# Side-chain edits in a minibinder against a Vibrio DUF2249 protein

The target was a DUF2249 domain-containing protein from Vibrio.

Target sequence: MVNVTYLDVSELEPPQPMREICNTLATMSKGTVLHVFHRREPVPLYDMLREKYAFQHQQLQESCHHIYIWHLGDVKCEHYVRTALHANDRT

Starting minibinder: MARRLSARERAYLERLERLARRIVRLAIREVGGLSPEDFEDDEFMDRVFDRMWRIYDRVSRDMPPDDREDLSAFAIGLQFEWRRRR

Here is the predicted structure of the unmutated complex.
């Protein structure tokens, strides 16, 4: 139902984290959530995303950041992400 | 979601954004765009952005990793904006 693409950029050197994220988004269909693993919060990325994508950030540890990105208005993807965030909180 | 940025943080990010814009302009000059039709050609613009990333590597190689990351986010934003407007 919801497809999840996992992208771990936490060990890549700049500019590869941003390039990988954006290259993936360029071909991402509706019904897919991009789940990014990053060593920091990519704050400058958010303004670029706001027109076409929804996103949610969760910091699990100091250098463990999760970013979920999906097409704006995709309610199934939004529900998936909300459920995933609650599951992480339970641990 | 995003925390408020201090005036110092905002000025710093604005400086990086200006640097990213200069990098793109230099890439255009080096590739040799001379007419408006060039900017509608996907192959030409691919060459511009490939050159932009090479210039980025040269300019940013002595910068701390967090600074390089923020600069790269502004650079990719310009590339993404170009694709959106087409």
């Amino acid at each position: 139902m919801v497809n999840v693409t996992y992208l771990d950029v936490s060990e890549l050197e700049p500019p590869q984290p941003m390039r990988e994220i954006c290259n993936t988004l360029a071909t991402m269909s509706k019904g897919t959530v991009l789940h990014v693993f990053h060593r920091r919060e990519p704050v400058p990325l958010y303004d670029m995303l706001r027109e076409k994508y929804a996103f949610q950030h969760q910091q699990l540890q100091e250098s463990c950041h999760h970013i979920y990105i999906w097409h704006l208005g995709d309610v199934k993807c939004e529900h998936y992400v909300r459920t995933a965030l609650h599951a992480n909180d339970r641990t | 979601m995003a925390r408020r940025l201090s005036a110092r943080e905002r000025a710093y990010l604005e400086r990086l954004e200006r640097l990213a814009r200069r990098i793109v302009r230099l890439a255009i000059r080096e590739v040799g765009g001379l007419s408006p039709e060039d900017f509608e050609d996907d192959e030409f613009m691919d060459r511009v952005f490939d050159r932009m990333w090479r210039i980025y590597d040269r300019v940013s190689r002595d910068m701390p990793p967090d600074d390089r990351e923020d600069l790269s986010a502004f650079a990719i934003g310009l590339q993404f904006e170009w694709r959106r407007r087409r």

All structures and binding changes described here were predicted by computation, not observed in experiments.

## 1. S72K and I76L

The first candidate combined S72K and I76L in the binder's fourth helix, where S72 lay against target P15 and I76 against target R19 and C22. The pair was predicted to be strongly affinity-reducing. No reliable bound arrangement emerged. Lysine may have been too long for the space beside P15, but the edits' effects could not be separated.

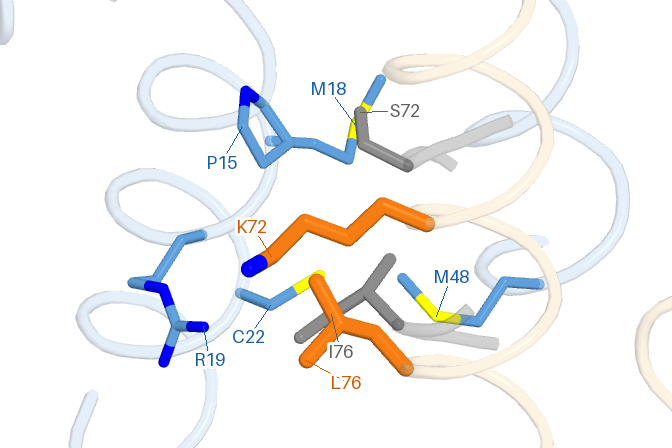
S72K and I76L near target P15, R19 and C22, with old side chains gray, new ones orange and target residues blue. Dashes in these pictures mark polar contacts in a single prediction; the description keeps to bonds found in a majority of the models.

## 2. E69F

E69F replaced a fourth-helix glutamate that touched target P14, P17 and M18 and hydrogen-bonded to H38. With this edit, predicted binding went down. The ring kept those neighbours and reached target R40 and P42, but the hydrogen bond was gone, suggesting that extra packing could not replace a polar partner.

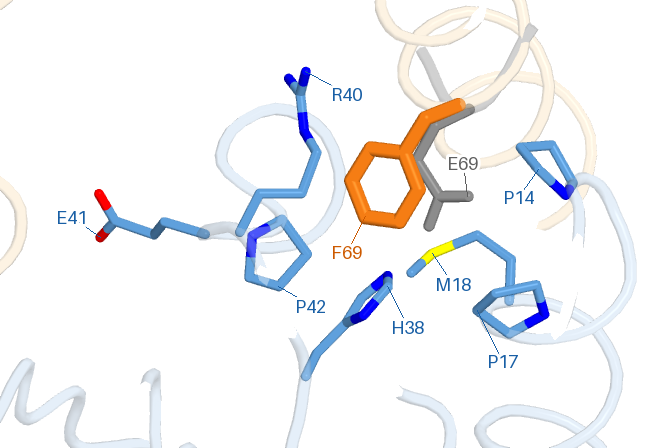
E69F among target P14, M18, H38 and R40.

## 3. Y56W

Y56W enlarged a third-helix aromatic residue resting on target P15. Its predicted effect on binding was an improvement, and the candidate became the incumbent. Tryptophan covered both target P14 and P15, although binder W53 lost contact with target R19. Proline rings stack well against aromatic faces, which probably favored the broader indole.

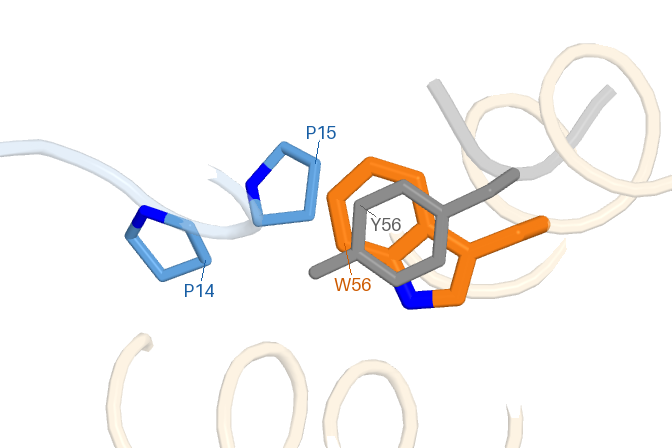
Y56W beside target P14 and P15.

## 4. A2P

A2P altered a loop residue at the binder's N-terminus that had no persistent target contact. The variant behaved in the model much like the incumbent and was not kept. Proline only grazed target E41 and H57, apparently too lightly to matter.

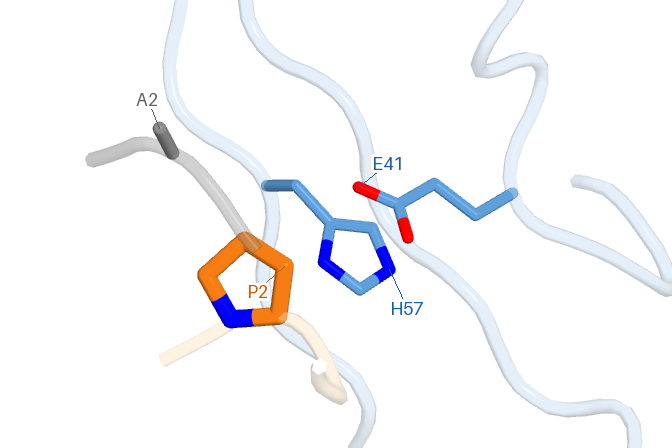
A2P near target E41 and H57, with the old binder superimposed on the new pose.

## 5. F74M

F74M exchanged a fourth-helix ring lying against target P44 for a flexible side chain. The edit was predicted to be affinity-neutral and was set aside. Methionine retained the contact, so an aromatic ring seemed dispensable here.

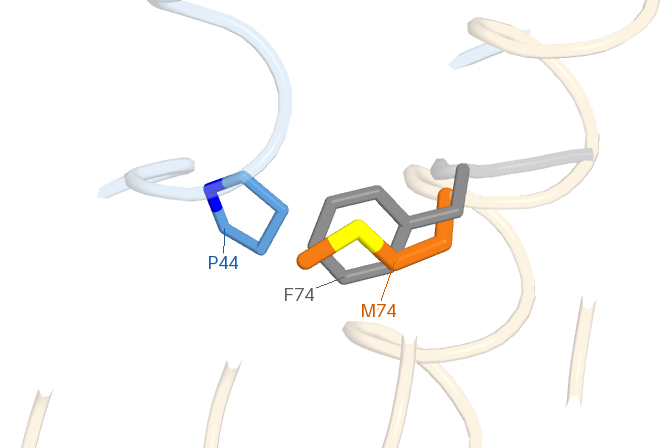
F74M against target P44.

## 6. A2L and G77P

This candidate paired A2L, at a loop position without lasting contacts, with G77P, at a fourth-helix glycine that brushed target M48. Predicted binding fell sharply. L2 remained uninvolved, while P77 packed against target M48 and binder F80 reached target L25. Proline disrupts helical hydrogen bonding, making G77P the likelier cause, although it was not tested alone.

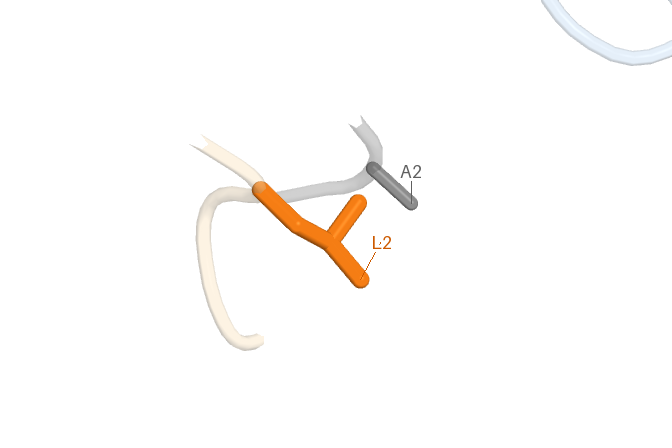
A2L, with the old binder superimposed on the new pose and no target residue near enough to draw.

## 7. D66V and R84S

D66V and R84S removed charges near opposite ends of the fourth helix. D66 had formed a salt bridge with target R40, whereas R84 sat near the like-charged target K52. The computed effect was a large reduction in binding, with no dependable pose. Losing the salt bridge may have outweighed any relief from repulsion, though neither edit was isolated.

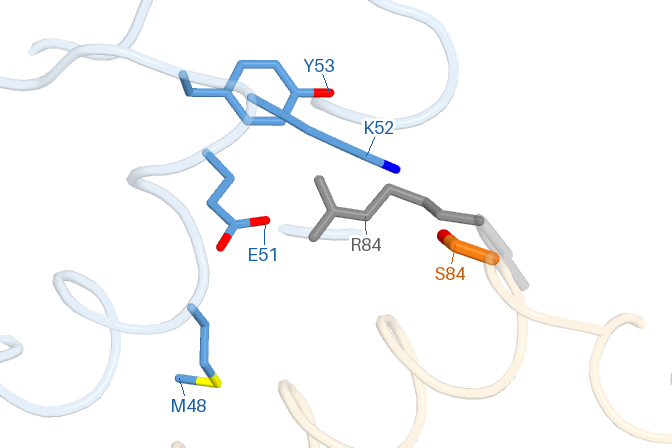
R84S near target E51, K52 and Y53.

## 8. A2R and F80Y

A2R placed a charge on the unengaged loop residue, and F80Y added a hydroxyl to a fourth-helix ring touching target C22 and M48. The variant was predicted to match the incumbent, which was retained. R2 approached the like-charged target R50, and Y80 kept M48 but lost C22. Neither shift appeared costly, unless opposing effects cancelled.

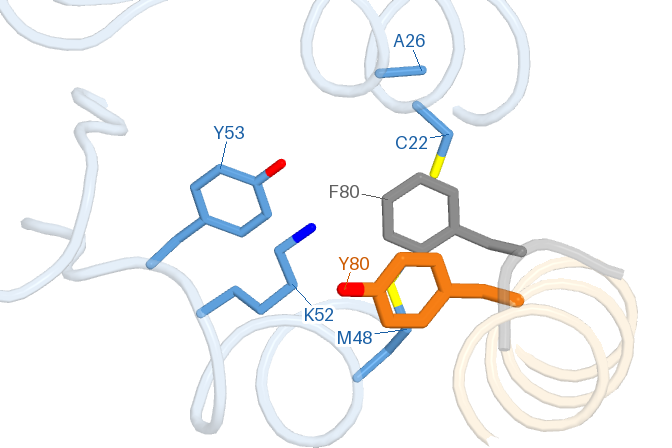
F80Y near target C22, M48 and Y53.

## 9. E69L and F74H

The next candidate combined E69L and F74H. In the incumbent, E69 touched target P14 and M18, hydrogen-bonded to H38 and formed salt bridges with R39 and R40, while F74 rested on target P44. The combination was predicted to lower affinity greatly, and no convincing complex was obtained. Removing an acid from a basic patch and making a hydrophobic contact more polar could both have contributed.

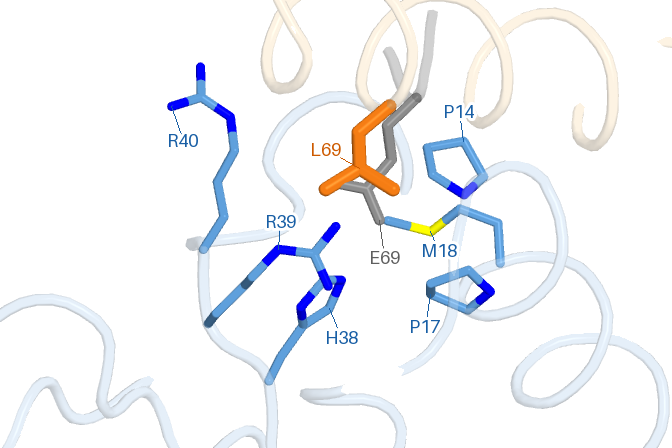
E69L near target H38, R39 and R40.

## 10. E69D

E69D kept the charge but shortened the side chain that reached target P14, M18, H38, R39 and R40. Modelled binding went down. Aspartate retained only P14 and the R40 salt bridge, suggesting that reach mattered as well as charge.

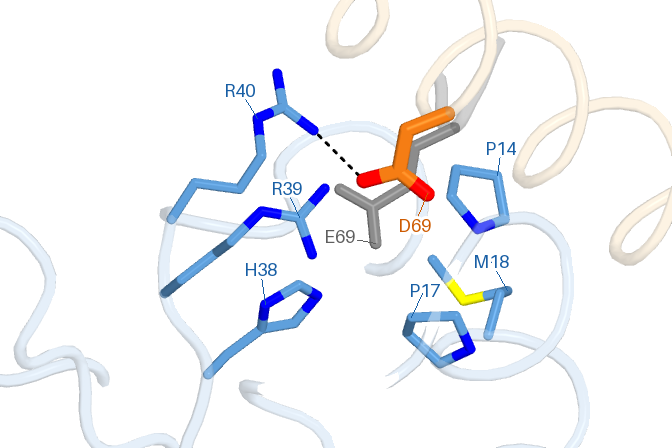
E69D among target P14, M18, H38, R39 and R40.

## 11. P65W

P65W replaced a proline at the start of the fourth helix that scarcely met target P14. The predicted effect was an improvement, giving a new incumbent that carried Y56W and P65W. Tryptophan hydrogen-bonded to target E13 and packed against P14, R39 and R40. Binder W53 regained target R19, although binder E69 lost its salt bridge to R40. The indole probably suited this site by offering both a flat surface and a hydrogen-bond donor.

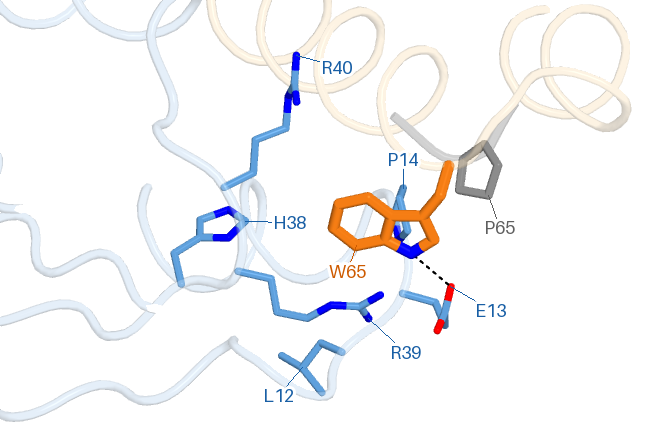
P65W among target E13, P14, R39 and R40.

## 12. E69D with W65 present

E69D was applied to the new incumbent, in which E69 touched target P14, P17, H38 and R40 and hydrogen-bonded to H38. The variant behaved as a weaker binder in the prediction. Aspartate formed a salt bridge with R40 but lost P17 and H38, again plausibly through shorter reach. The salt bridge from binder R84 to target E51 also disappeared.

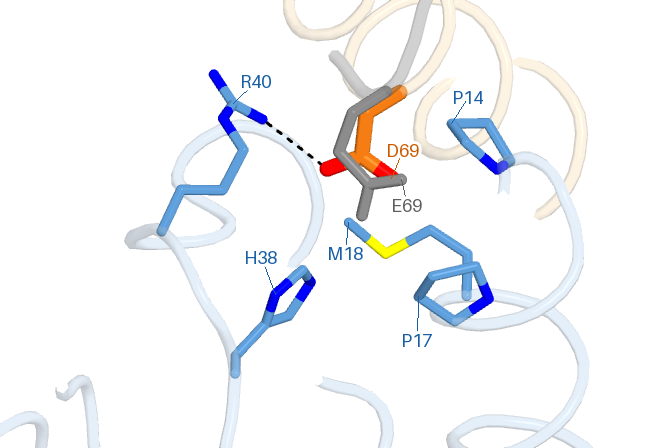
E69D near target P14, P17, H38 and R40.

## 13. W53F

W53F reduced the size of a third-helix aromatic residue lying on target P15 and R19. The edit was computed to be affinity-neutral and was not adopted. Phenylalanine preserved both contacts, which apparently sufficed in this background, although binder E69 lost its hydrogen bond to target H38.

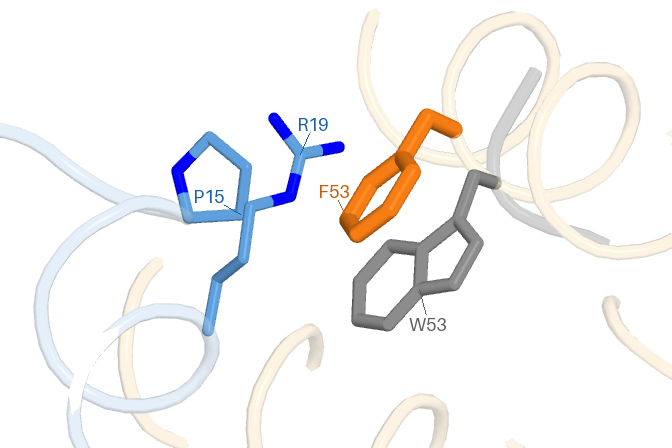
W53F against target P15 and R19.

## 14. R68S and I76L

R68S and I76L changed fourth-helix residues that touched target P14 and the target's M18 and C22, respectively. Together they lowered predicted binding. Serine still met P14, while leucine kept M18 but exchanged C22 for R19. The binder also lost contacts from W53 to target R19 and from R84 to target E51. Altered packing may have been responsible, but neither edit could be singled out.

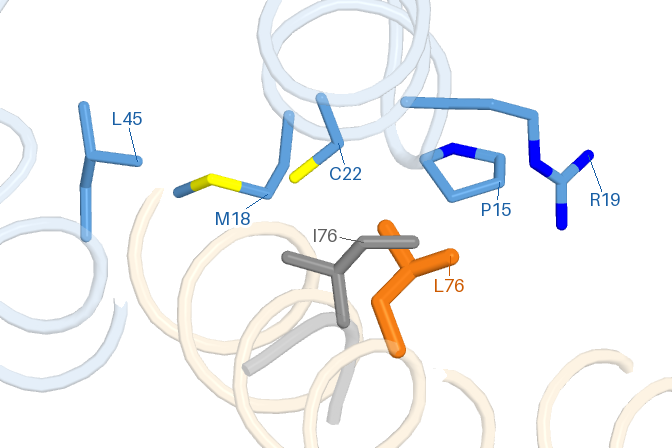
I76L near target M18, R19 and C22.

## 15. E69D and E81Q

E69D, at the glutamate touching target P14, P17, H38 and R40, was paired with E81Q, at a fourth-helix position lacking any stable contact. Judged against the incumbent, the predicted effect was an improvement, and both edits were carried forward. D69 formed a salt bridge with target R40 and this time hydrogen-bonded to H38. Q81 packed on target M48 and hydrogen-bonded to its backbone, while binder F74 and L78 also gained contact with M48.

Because E69D alone had been unfavorable in the same background, the gain probably depended on E81Q, itself never tested alone. Unlike a carboxylate, the glutamine amide can donate a hydrogen bond to a backbone carbonyl.

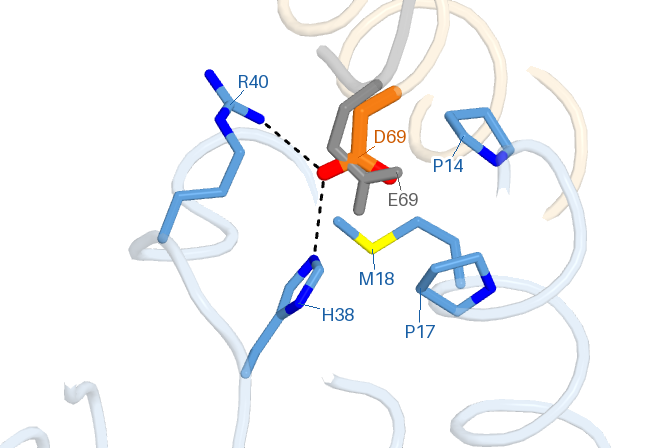
E69D near target P14, H38 and R40.

## 16. F74Y

F74Y added a hydroxyl to the ring now touching target P44 and M48. The variant was predicted to bind about as well as the incumbent and was not retained. Both contacts persisted, and the hydroxyl had no evident partner.

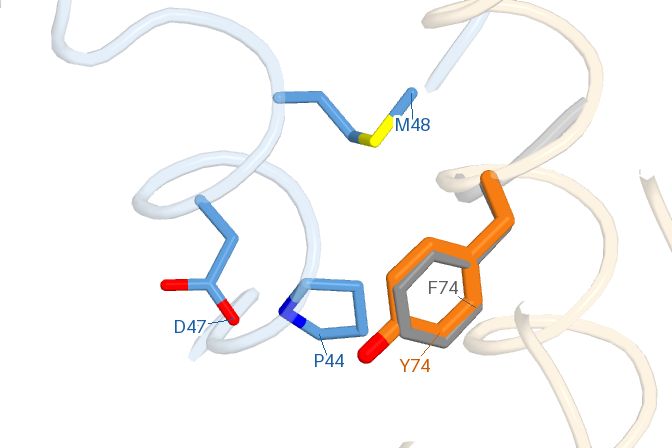
F74Y beside target P44, D47 and M48.

## 17. W53F with D69 and Q81 present

W53F again replaced the tryptophan resting on target P15 and R19. In this background it was predicted to be affinity-reducing. Phenylalanine kept only P15, binder W65 and D69 lost interactions with target H38, and binder R68 left target P14. The smaller ring may have let the interface shift, though the contacts did not explain why it had been tolerated earlier.

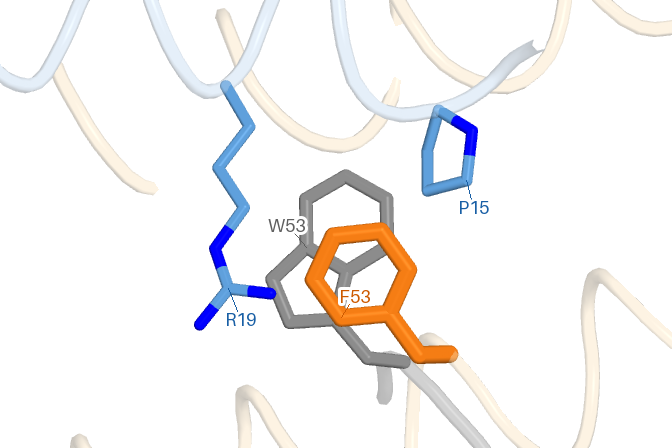
W53F near target P15 and R19.

## 18. A73E and F80L

A73E and F80L altered the fourth helix where A73 nestled against target M18, P44 and L45, and F80 against target C22, L25, A26, L49 and Y53. Predicted binding dropped steeply, and no credible pose remained. Burying a larger, charged residue and shrinking a well-surrounded ring were both plausible causes.

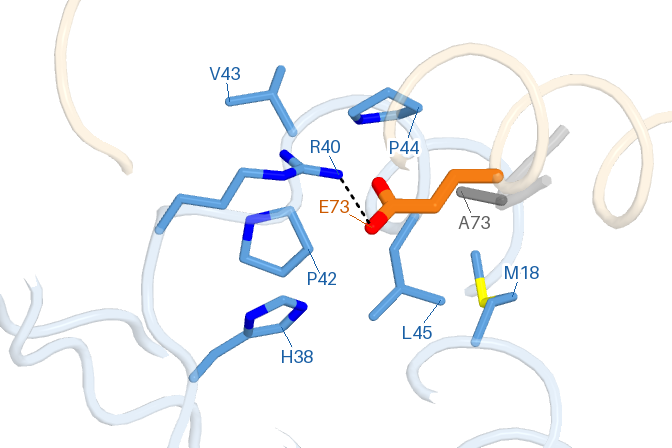
A73E among target M18, P44 and L45.

## The best design and the target's preferences

The best design was candidate 15, carrying Y56W, P65W, E69D and E81Q. It had a confidently modelled interface and was predicted to bind far better than the starting minibinder.

Final sequence: MARRLSARERAYLERLERLARRIVRLAIREVGGLSPEDFEDDEFMDRVFDRMWRIWDRVSRDMPWDDRDDLSAFAIGLQFQWRRRR

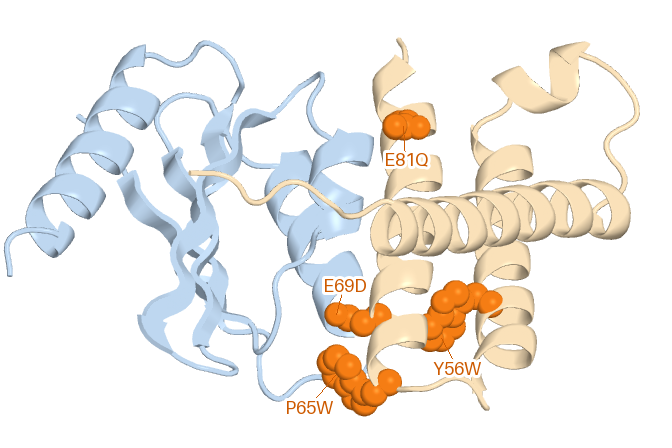
The final complex, with the target pale blue, the binder pale orange and side chains that differ from the start as orange spheres.

The predictions favored broad aromatic residues around target P14 and P15: tryptophan at binder positions 56 and 65 and, less consistently, at 53. Beside target H38 and R40, they favored the acidic group of binder residues 66, 69 and 70. Glutamate outperformed aspartate at 69 in direct comparisons, and aspartate was retained only alongside Q81.

Further along the fourth helix, the favored design met the target's hydrophobic surface with a small A73, a branched I76 and an aromatic F80, although the evidence for each came from paired edits. Position 74 accepted phenylalanine, methionine or tyrosine, and a neutral amide at 81 appeared to suit target M48. Position 2 offered no evident gain. The predictions argued against replacing the acids at 66 or 69 with hydrophobic residues and, more tentatively, against long charged side chains at 72 or 73 and proline at 77.